Designing a minibinder for a Helotiales cell wall galactomannoprotein

How can a small, highly charged protein grip a surface made mostly of hydrocarbon? The site on this target, a cell wall galactomannoprotein from Helotiales, is built from helices rich in leucine, valine and phenylalanine, with a few polar and acidic residues among them. A 65-residue minibinder lays two helices against it. All structures here are computed, as is every verdict on whether a change helps, harms or preserves binding; none is measured.

Target sequence: MVRCYSFLFFGLIATSTAATVAQVADDITALNLKVKKLTKTVNAYQGGFVGALPQLNALVPVYLSLLKGVADTAALPPSVSVTDSYTIIDLVNSTLAVDNPIAIDALVAKKSLYKAAGLNDFLVAAVGLLELGHESFTLNTLKRVPPEASADGIAVTDVITNALLYGIHVFEAN

Starting binder: DYEETARRLLRLLKEIEARSKKNPRKRKKYERLFRALGSFLFDIVERLADISPEFRREVEELLRR

Modelled complex:
Amino acid sequence: MVRCYSFLFFGLIATSTAATVAQVADDITALNLKVKKLTKTVNAYQGGFVGALPQLNALVPVYLSLLKGVADTAALPPSVSVTDSYTIIDLVNSTLAVDNPIAIDALVAKKSLYKAAGLNDFLVAAVGLLELGHESFTLNTLKRVPPEASADGIAVTDVITNALLYGIHVFEAN
Amino acid sequence: DYEETARRLLRLLKEIEARSKKNPRKRKKYERLFRALGSFLFDIVERLADISPEFRREVEELLRR
């Protein structure tokens, strides 16, 4: 005799939950910590091809954290309140918008070492990958932000965009 | 451990490949990034003497020519 558990299977099959602003805030905080760790590896870099492997070890968590943020912002409700919008904007402004330019400046300060190691194309590609994820994160978030917060959201994300593009241009020309 | 470091790059390349398949509009851009980072992985594998034969085959298979 087979027991029926249809009510349990019904409850498990039918739902996907929206992401929350709190989850996105956690994603921003986690990403920012990994950006700061990447900066530490760049500051410690003394040159050479093998000497750059710690940057690779730090870069992968940055990208994977960014992809989690991209996924969670894509799963947000279709609109978020003005209050919740400023939770995100103010957090990005005090974390990623500060620490992304610092990370890029650290790379640029080492540009002669990276050139001598033959790593310009690697850095262009790595920062390009981060810029693609940042674009997706930004588009997902700004679609949900009400008109009252839109200009402030654009301004904060432009700080990050401009830093990443600056890094790409430096290593393309280097 | 240099092989562990290189395995992190291999994981990243697999993610780029997966995203390329899911995003046809940006596939060409993802493919360019894959090739640049793949070239770097190939250089790691060629320069590091302690890379296992199993991992070397895995890299060669992903980067197939």

Each step makes one or more changes to the baseline, the best design so far. Changed residues always belong to the binder, and the residues they touch belong to the target.

Problem 1. In the starting binder, Ile16 rests on target Leu129, Arg19 on Leu67 and Lys29 on Leu132. Does Ile16Tyr + Arg19Tyr + Lys29Ser give better predicted affinity than the baseline has?

Solution. No, poorer predicted affinity. The variant has no reliably modelled position on the target. Two bulky rings may crowd the leucines, or serine may be too short to reach Leu132.

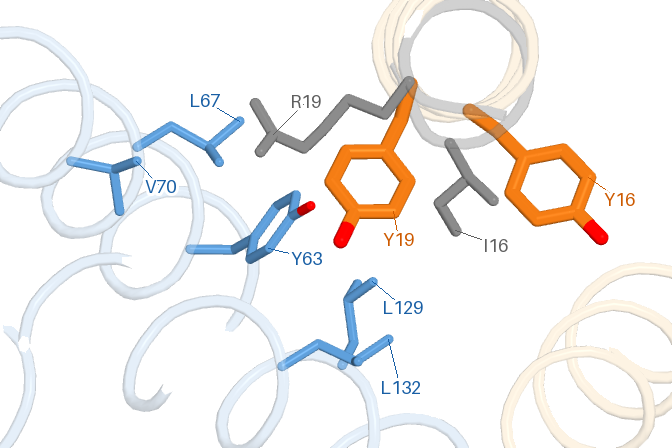
Arg19Tyr and Ile16Tyr are overlaid on the earlier pose near target Leu67 and Leu129, with old side chains gray, new ones orange and target residues blue. Here and below, any dashes link polar atoms that lie close in one sampled model; the description keeps to bonds found in a majority of the models.

Problem 2. Leu9, in the binder's first helix, lies against target Leu56. Is Leu9Arg predicted to improve binding?

Solution. No, it makes predicted binding worse. No dependable pose emerges, probably because a charged group is costly to bury where two leucines met.

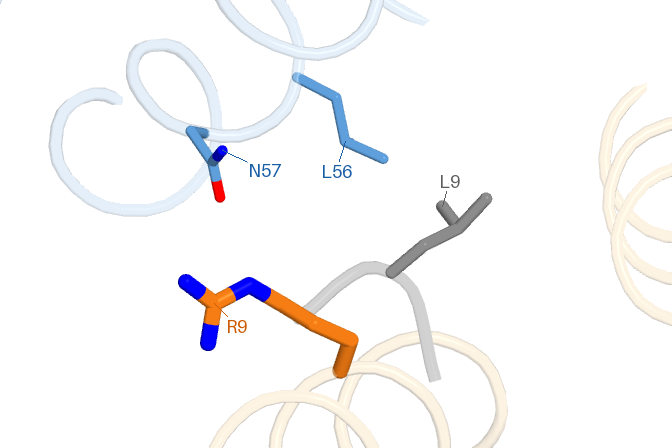
Leu9Arg is overlaid on the earlier pose beside target Leu56 and Asn57.

Problem 3. In the second helix, Leu37 touches target Phe122 and Ala125, while Phe40 sits among Phe49, Leu119 and Phe122. Is tighter or looser binding expected after Leu37Ala + Phe40Glu?

Solution. Looser, by prediction, and the binder's placement is uncertain. Alanine removes nonpolar bulk and glutamate brings charge to an aromatic patch, so either could be responsible.

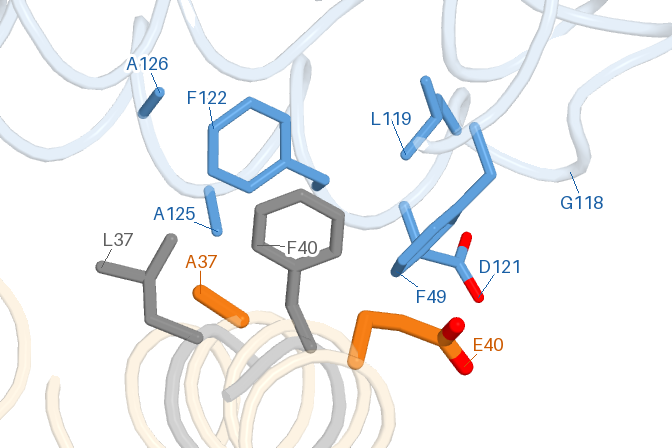
Leu37Ala and Phe40Glu are superimposed on the earlier pose near target Phe49, Leu119, Phe122 and Ala125.

Problem 4. Arg19 leans on target Leu67, and Phe40 on the patch around Phe49 and Phe122. Does Arg19Lys + Phe40Glu give better computed affinity than the baseline has?

Solution. No, poorer computed affinity, with no trustworthy contacts to inspect. Lysine keeps the charge of arginine, which makes glutamate in the oily patch the likelier cause, though it is not tested alone.

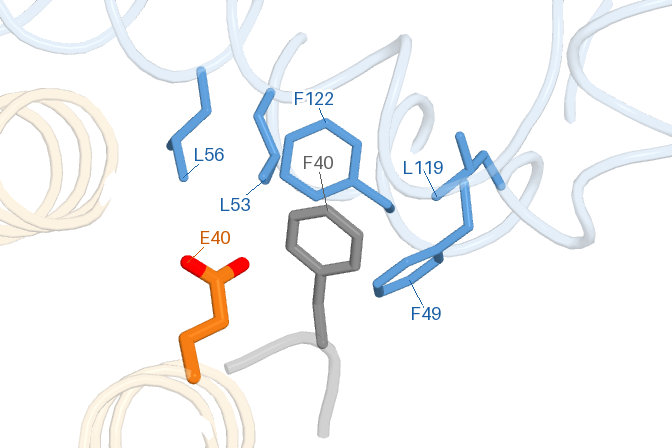
Phe40Glu is overlaid on the earlier pose among target Phe49, Leu56 and Phe122.

Problem 5. Leu9 contacts target Leu56, while the binder's loop residue Leu48 only grazes Val50. Does Leu9Val + Leu48Phe improve modelled binding?

Solution. No, modelled binding worsens, and the pose is unresolved. Both changes stay nonpolar, so shape may matter: valine is shorter than leucine and less suited to a helix, and phenylalanine needs more room.

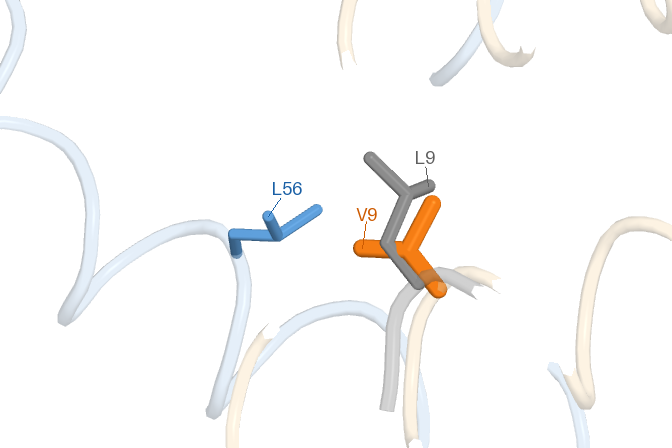
Leu9Val is shown beside target Leu56.

Problem 6. Thr5 touches target Leu53, Leu56 and Asn57, hydrogen bonding to the last. Lys29 meets Leu132, and Phe40 the aromatic patch. Is binding predicted to be tighter or looser after Thr5Glu + Lys29Ile + Phe40Asp?

Solution. Looser, by prediction, and no clear arrangement is found. Two carboxylates would have to shed water against largely nonpolar surface, a plausible penalty.

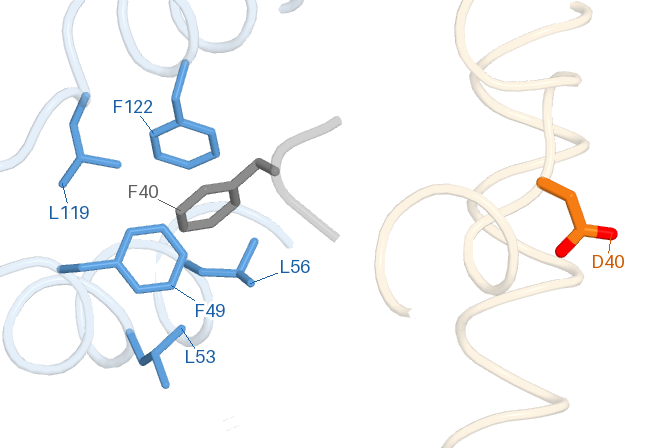
Phe40Asp is laid onto the earlier pose near target Phe49, Leu53 and Phe122.

Problem 7. Arg8 hydrogen bonds to target Asn57 and touches Val60, while Lys29 lies on Leu132 and Phe40 on Phe49, Leu119 and Phe122. Does Arg8Glu + Lys29Ala + Phe40Asp give better predicted affinity than the baseline has?

Solution. No, poorer predicted affinity, without a reliable pose. Every variant with an acid at position 40 has fared worse, which suggests that the patch disfavors charge, although other changes always came along.

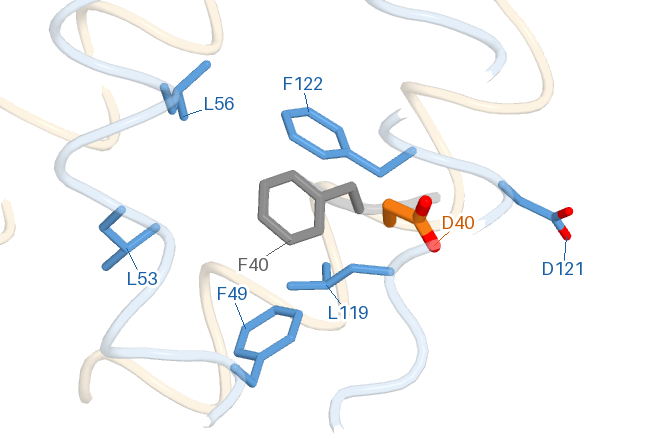
Phe40Asp is overlaid on the earlier pose near target Phe49, Asp121 and Phe122.

Problem 8. Leu33 sits against target Ala125 and Leu129, and Phe40 against Phe49, Leu119 and Phe122. Is Leu33Trp + Phe40Trp expected to improve binding?

Solution. No, it is expected to make binding worse. The new contacts are uncertain, but tryptophan's double ring may be too large for one or both positions.

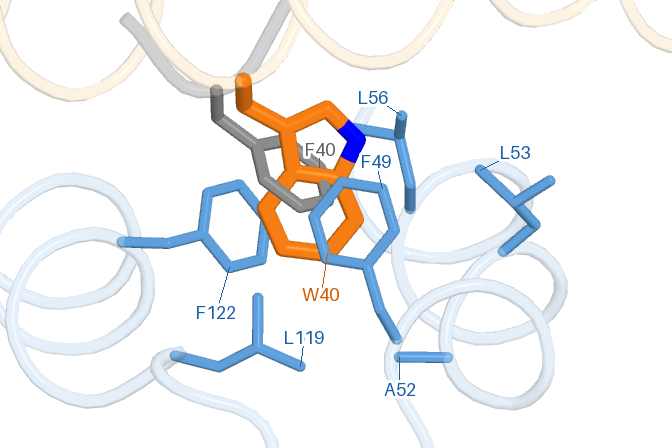
Phe40Trp is shown among target Phe49, Ala52, Leu56 and Phe122.

Problem 9. Ala36 just brushes target Asp121 and Ala125, while Ile44 presses on Phe49 and Leu53. Is modelled binding tighter or looser after Ala36Tyr + Ile44Arg?

Solution. Looser in the model, which cannot place the binder with confidence. Arginine probably spoils a nonpolar contact, and tyrosine may not fit in alanine's space.

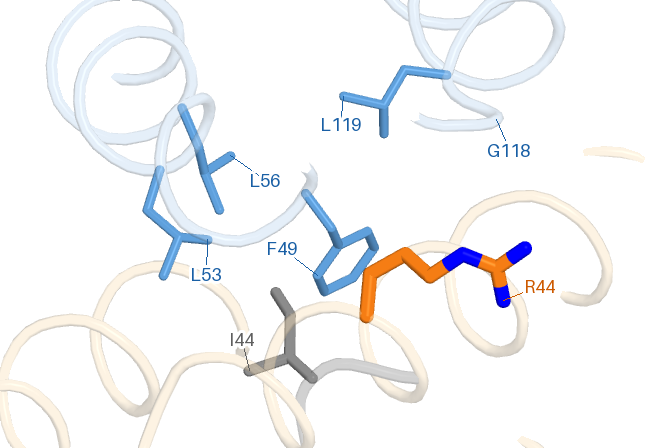
Ile44Arg is superimposed on the earlier pose near target Phe49 and Leu53.

Problem 10. Arg19 touches target Leu67, and Arg47 touches Phe49. Lys26, in a binder loop, rests on Leu132 and forms a salt bridge with Glu135. Does Arg19Lys + Lys26Met + Arg47Leu give better computed affinity than the baseline has?

Solution. No, poorer computed affinity, and the pose is uncertain. Methionine cannot keep the salt bridge, which is one possible cause among the three changes.

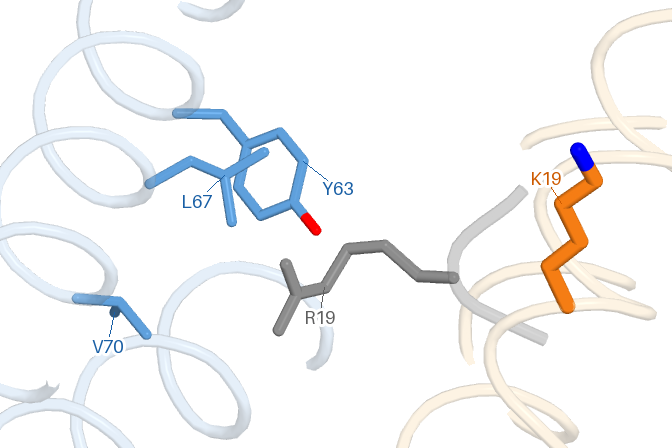
Arg19Lys is overlaid on the earlier pose near target Tyr63, Leu67 and Val70.

Problem 11. Tyr2 covers target Val50 and Leu53, Glu15 skims Leu64 and Leu67, and Leu33 meets Ala125 and Leu129. Does Tyr2Phe + Glu15Thr + Leu33Lys improve predicted binding?

Solution. No, predicted binding gets worse, with no convincing complex. Lysine's charge facing alanine and leucine is the most obvious suspect, but the other changes may contribute.

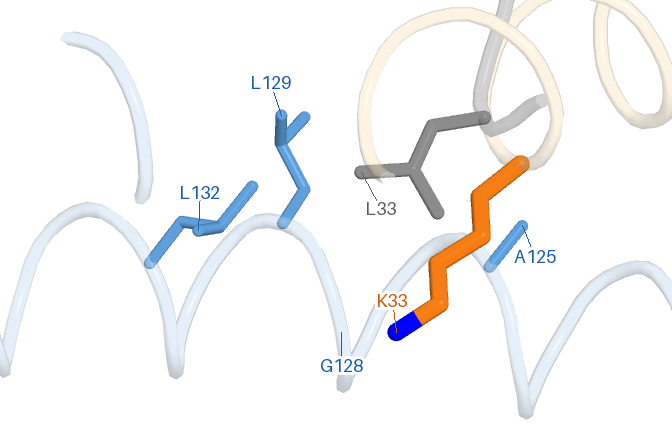
Leu33Lys is laid onto the earlier pose near target Ala125, Gly128 and Leu129.

Problem 12. Thr5 nestles against target Leu53 and Leu56 and hydrogen bonds to Asn57. Is tighter or looser binding expected after Thr5Leu?

Solution. Looser binding is expected, and no firm pose results. Leucine's side chain is larger and cannot hydrogen bond, so the position seems to suit a small polar residue despite its oily neighbors. The starting design remains the baseline.

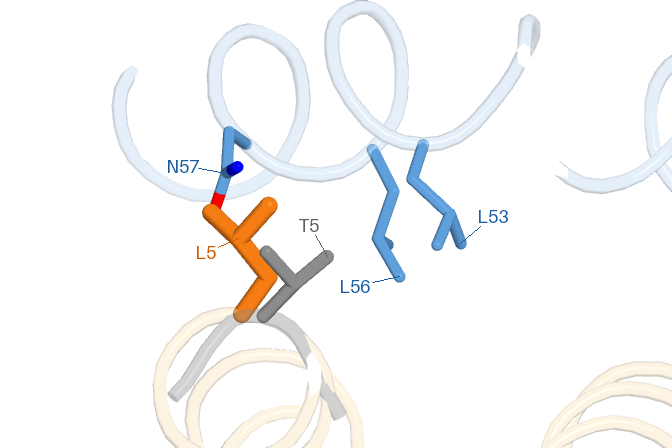
Thr5Leu is overlaid on the earlier pose beside target Leu53, Leu56 and Asn57.

Problem 13. Arg19, in the first helix, lies on target Leu67. Does Arg19Met give better predicted affinity than the baseline has?

Solution. Yes, far better predicted affinity, and the change is carried forward. Met19 still touches Leu67, and binder Glu15 now settles against Leu64. A flexible, uncharged chain probably suits the leucine better than arginine does. Lysine keeps a charge and tyrosine is broad and rigid, although neither was tried here alone.

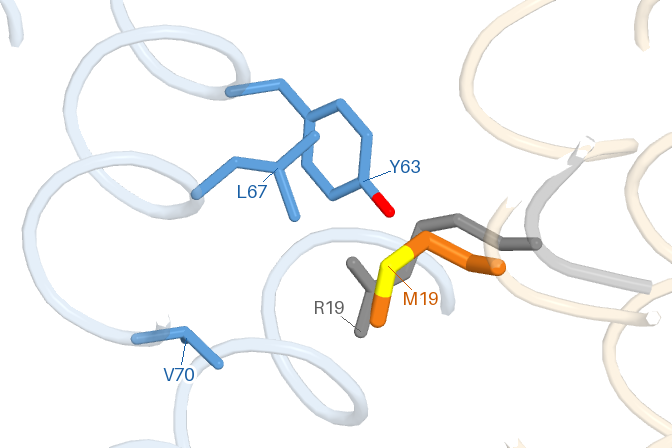
Arg19Met is shown with target Tyr63, Leu67 and Val70.

Problem 14. Leu12 contacts target Val60, Tyr63 and Leu129, Leu37 contacts Phe122 and Ala125, and Asp43 now only grazes Phe49. Does Leu12Phe + Leu37Val + Asp43Ser improve modelled binding?

Solution. No, it makes modelled binding far worse, and the changes are dropped. The binder can no longer be placed reliably. Adding bulk at position 12 while removing it at 37 may upset how the two helices sit on the target.

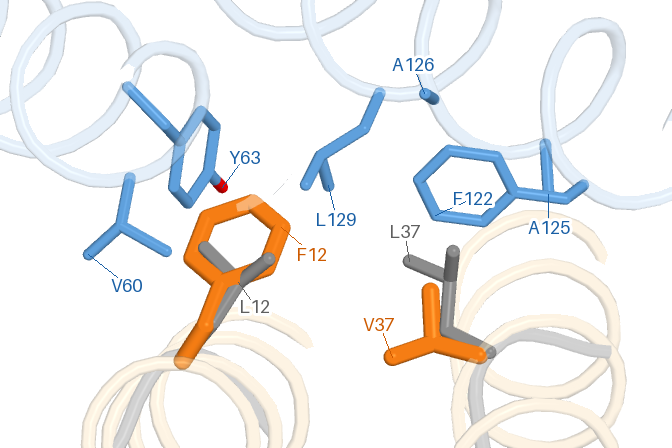
Leu12Phe and Leu37Val are overlaid on the earlier pose near target Val60, Tyr63, Phe122 and Ala125.

Problem 15. Arg8 touches target Asn57 and Val60 and hydrogen bonds to the Asn57 backbone. Ser20 has no lasting target contact, and Leu33 lies on Ala125, Leu129 and Leu132. Is predicted binding tighter or looser after Arg8Asn + Ser20Ala + Leu33Tyr?

Solution. Tighter, by prediction, and all three changes join the baseline. Tyr33 keeps leucine's partners and adds Val124 and Gly128, while Asn8 retains only Val60. Elsewhere, binder Arg32 gains a salt bridge with Glu172, Lys26 gains contact with Leu132 and Ala36 with Asp121, but Leu12 loses Leu129. Glycine's lack of a side chain plausibly leaves room for a flat ring, and Ala20 may steady the binder's helix. No single change can take the credit.

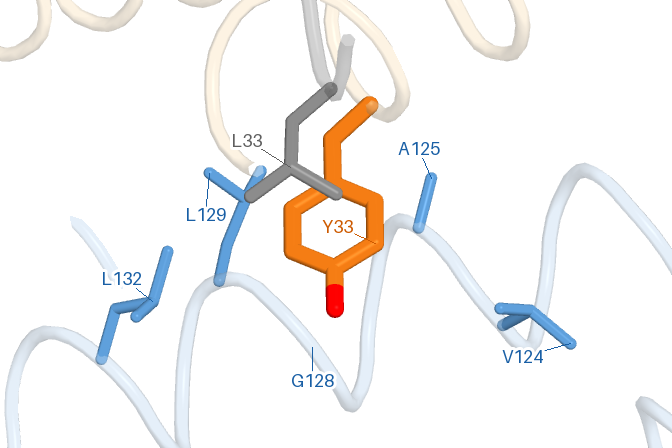
Leu33Tyr is shown against target Val124, Ala125, Gly128, Leu129 and Leu132.

Problem 16. Lys26 rests on target Leu132 and pairs with Glu135. Does Lys26Arg give better computed affinity than the baseline has?

Solution. No, about equal computed affinity, so lysine stays. Arginine makes the same contact and the same salt bridge, suggesting that either long, positive side chain serves.

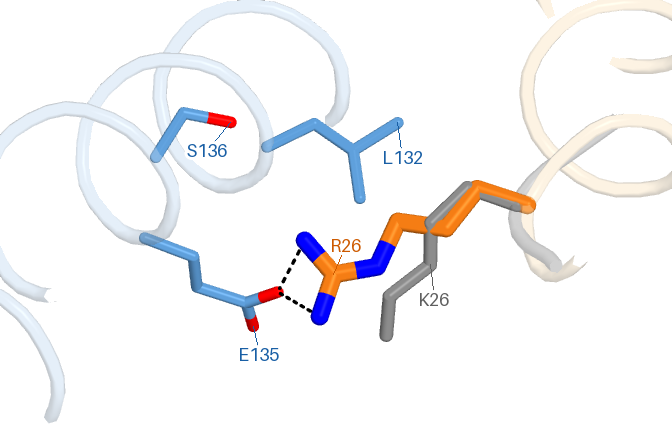
Lys26Arg is shown near target Leu132, Glu135 and Ser136.

Problem 17. Leu12 sits on target Val60 and Tyr63, and Lys29 on Leu132. Is Leu12Phe + Lys29Tyr predicted to improve binding?

Solution. No, it makes predicted binding worse, and the baseline stands. Phe12 keeps both partners and also reaches Leu129, while Tyr29 scarcely meets Leu132. The weakened contact or crowding by phenylalanine may be to blame, so an added contact is no guarantee of a better design.

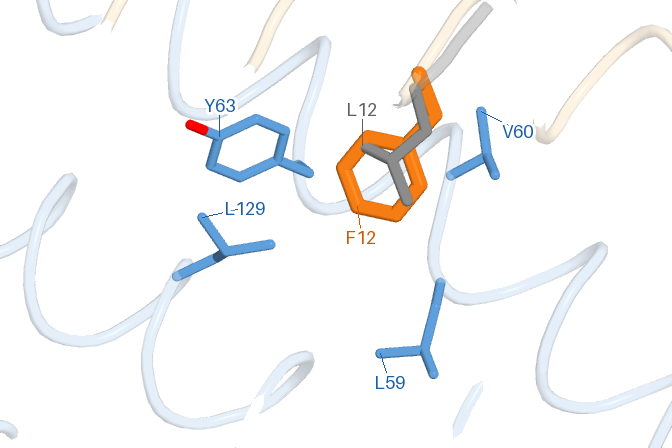
Leu12Phe is shown among target Leu59, Val60, Tyr63 and Leu129.

Problem 18. Phe40 now touches target Phe49, Leu56, Leu119 and Phe122, while Phe42 makes no consistent contact with the target. Is tighter or looser binding expected after Phe40Met + Phe42Arg?

Solution. Tighter binding is expected, and both changes are kept. Met40 holds Phe49, Leu56 and Phe122 but loses Leu119, and Arg42 finds no steady partner, so the contacts do not explain the gain. Methionine may fit with less strain, or arginine may better suit a position away from the interface.

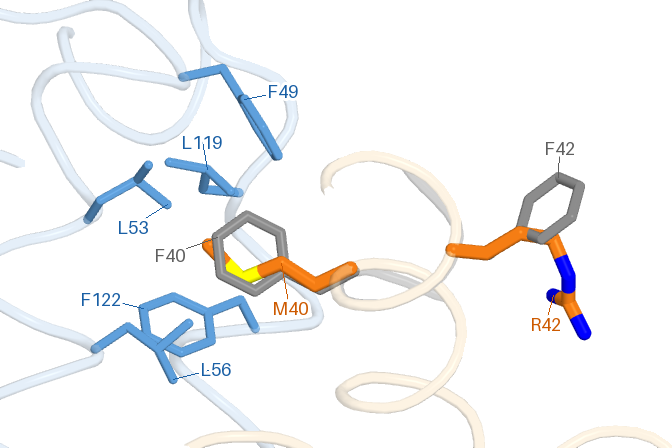
Phe40Met and Phe42Arg are shown with target Phe49, Leu56, Leu119 and Phe122.

The best design overall carries Arg8Asn + Arg19Met + Ser20Ala + Leu33Tyr + Phe40Met + Phe42Arg. It is predicted to bind far better than the starting design, through a confidently modelled interface in which Asn8 now hydrogen bonds to target Asn57.

Final binder: DYEETARNLLRLLKEIEAMAKKNPRKRKKYERYFRALGSMLRDIVERLADISPEFRREVEELLRR

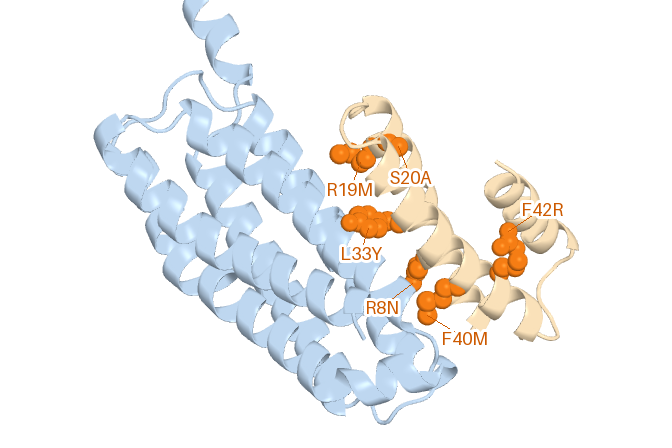
The whole final complex is shown with the target pale blue, the binder pale orange and side chains that differ from the start as orange spheres.

The predictions favor a nonpolar binder face built mainly from medium-sized side chains. On the first helix, Leu9, Leu12, Ile16 and Met19 cover target Leu56, Val60, Tyr63, Leu129 and Leu67, and methionine at 19 is the one change shown to help on its own. On the second, Tyr33 spans the target surface around Gly128, while Leu37, Met40 and Ile44 cover the patch around Phe49 and Phe122. Tyr33 and Met40 each arrived with other changes, so their individual worth is less certain.

Around that face, the favored design has small hydrogen-bonding residues at binder positions 5 and 8 for target Asn57, and positive ones at 26 and 32 for Glu135 and Glu172. Single changes argue against arginine at 9 and leucine at 5. More tentatively, from combined changes, the predictions favor keeping charge away from 33, 40 and 44, leaving 9 and 37 at leucine's size, and avoiding phenylalanine at 12 and the pair of tryptophans at 33 and 40.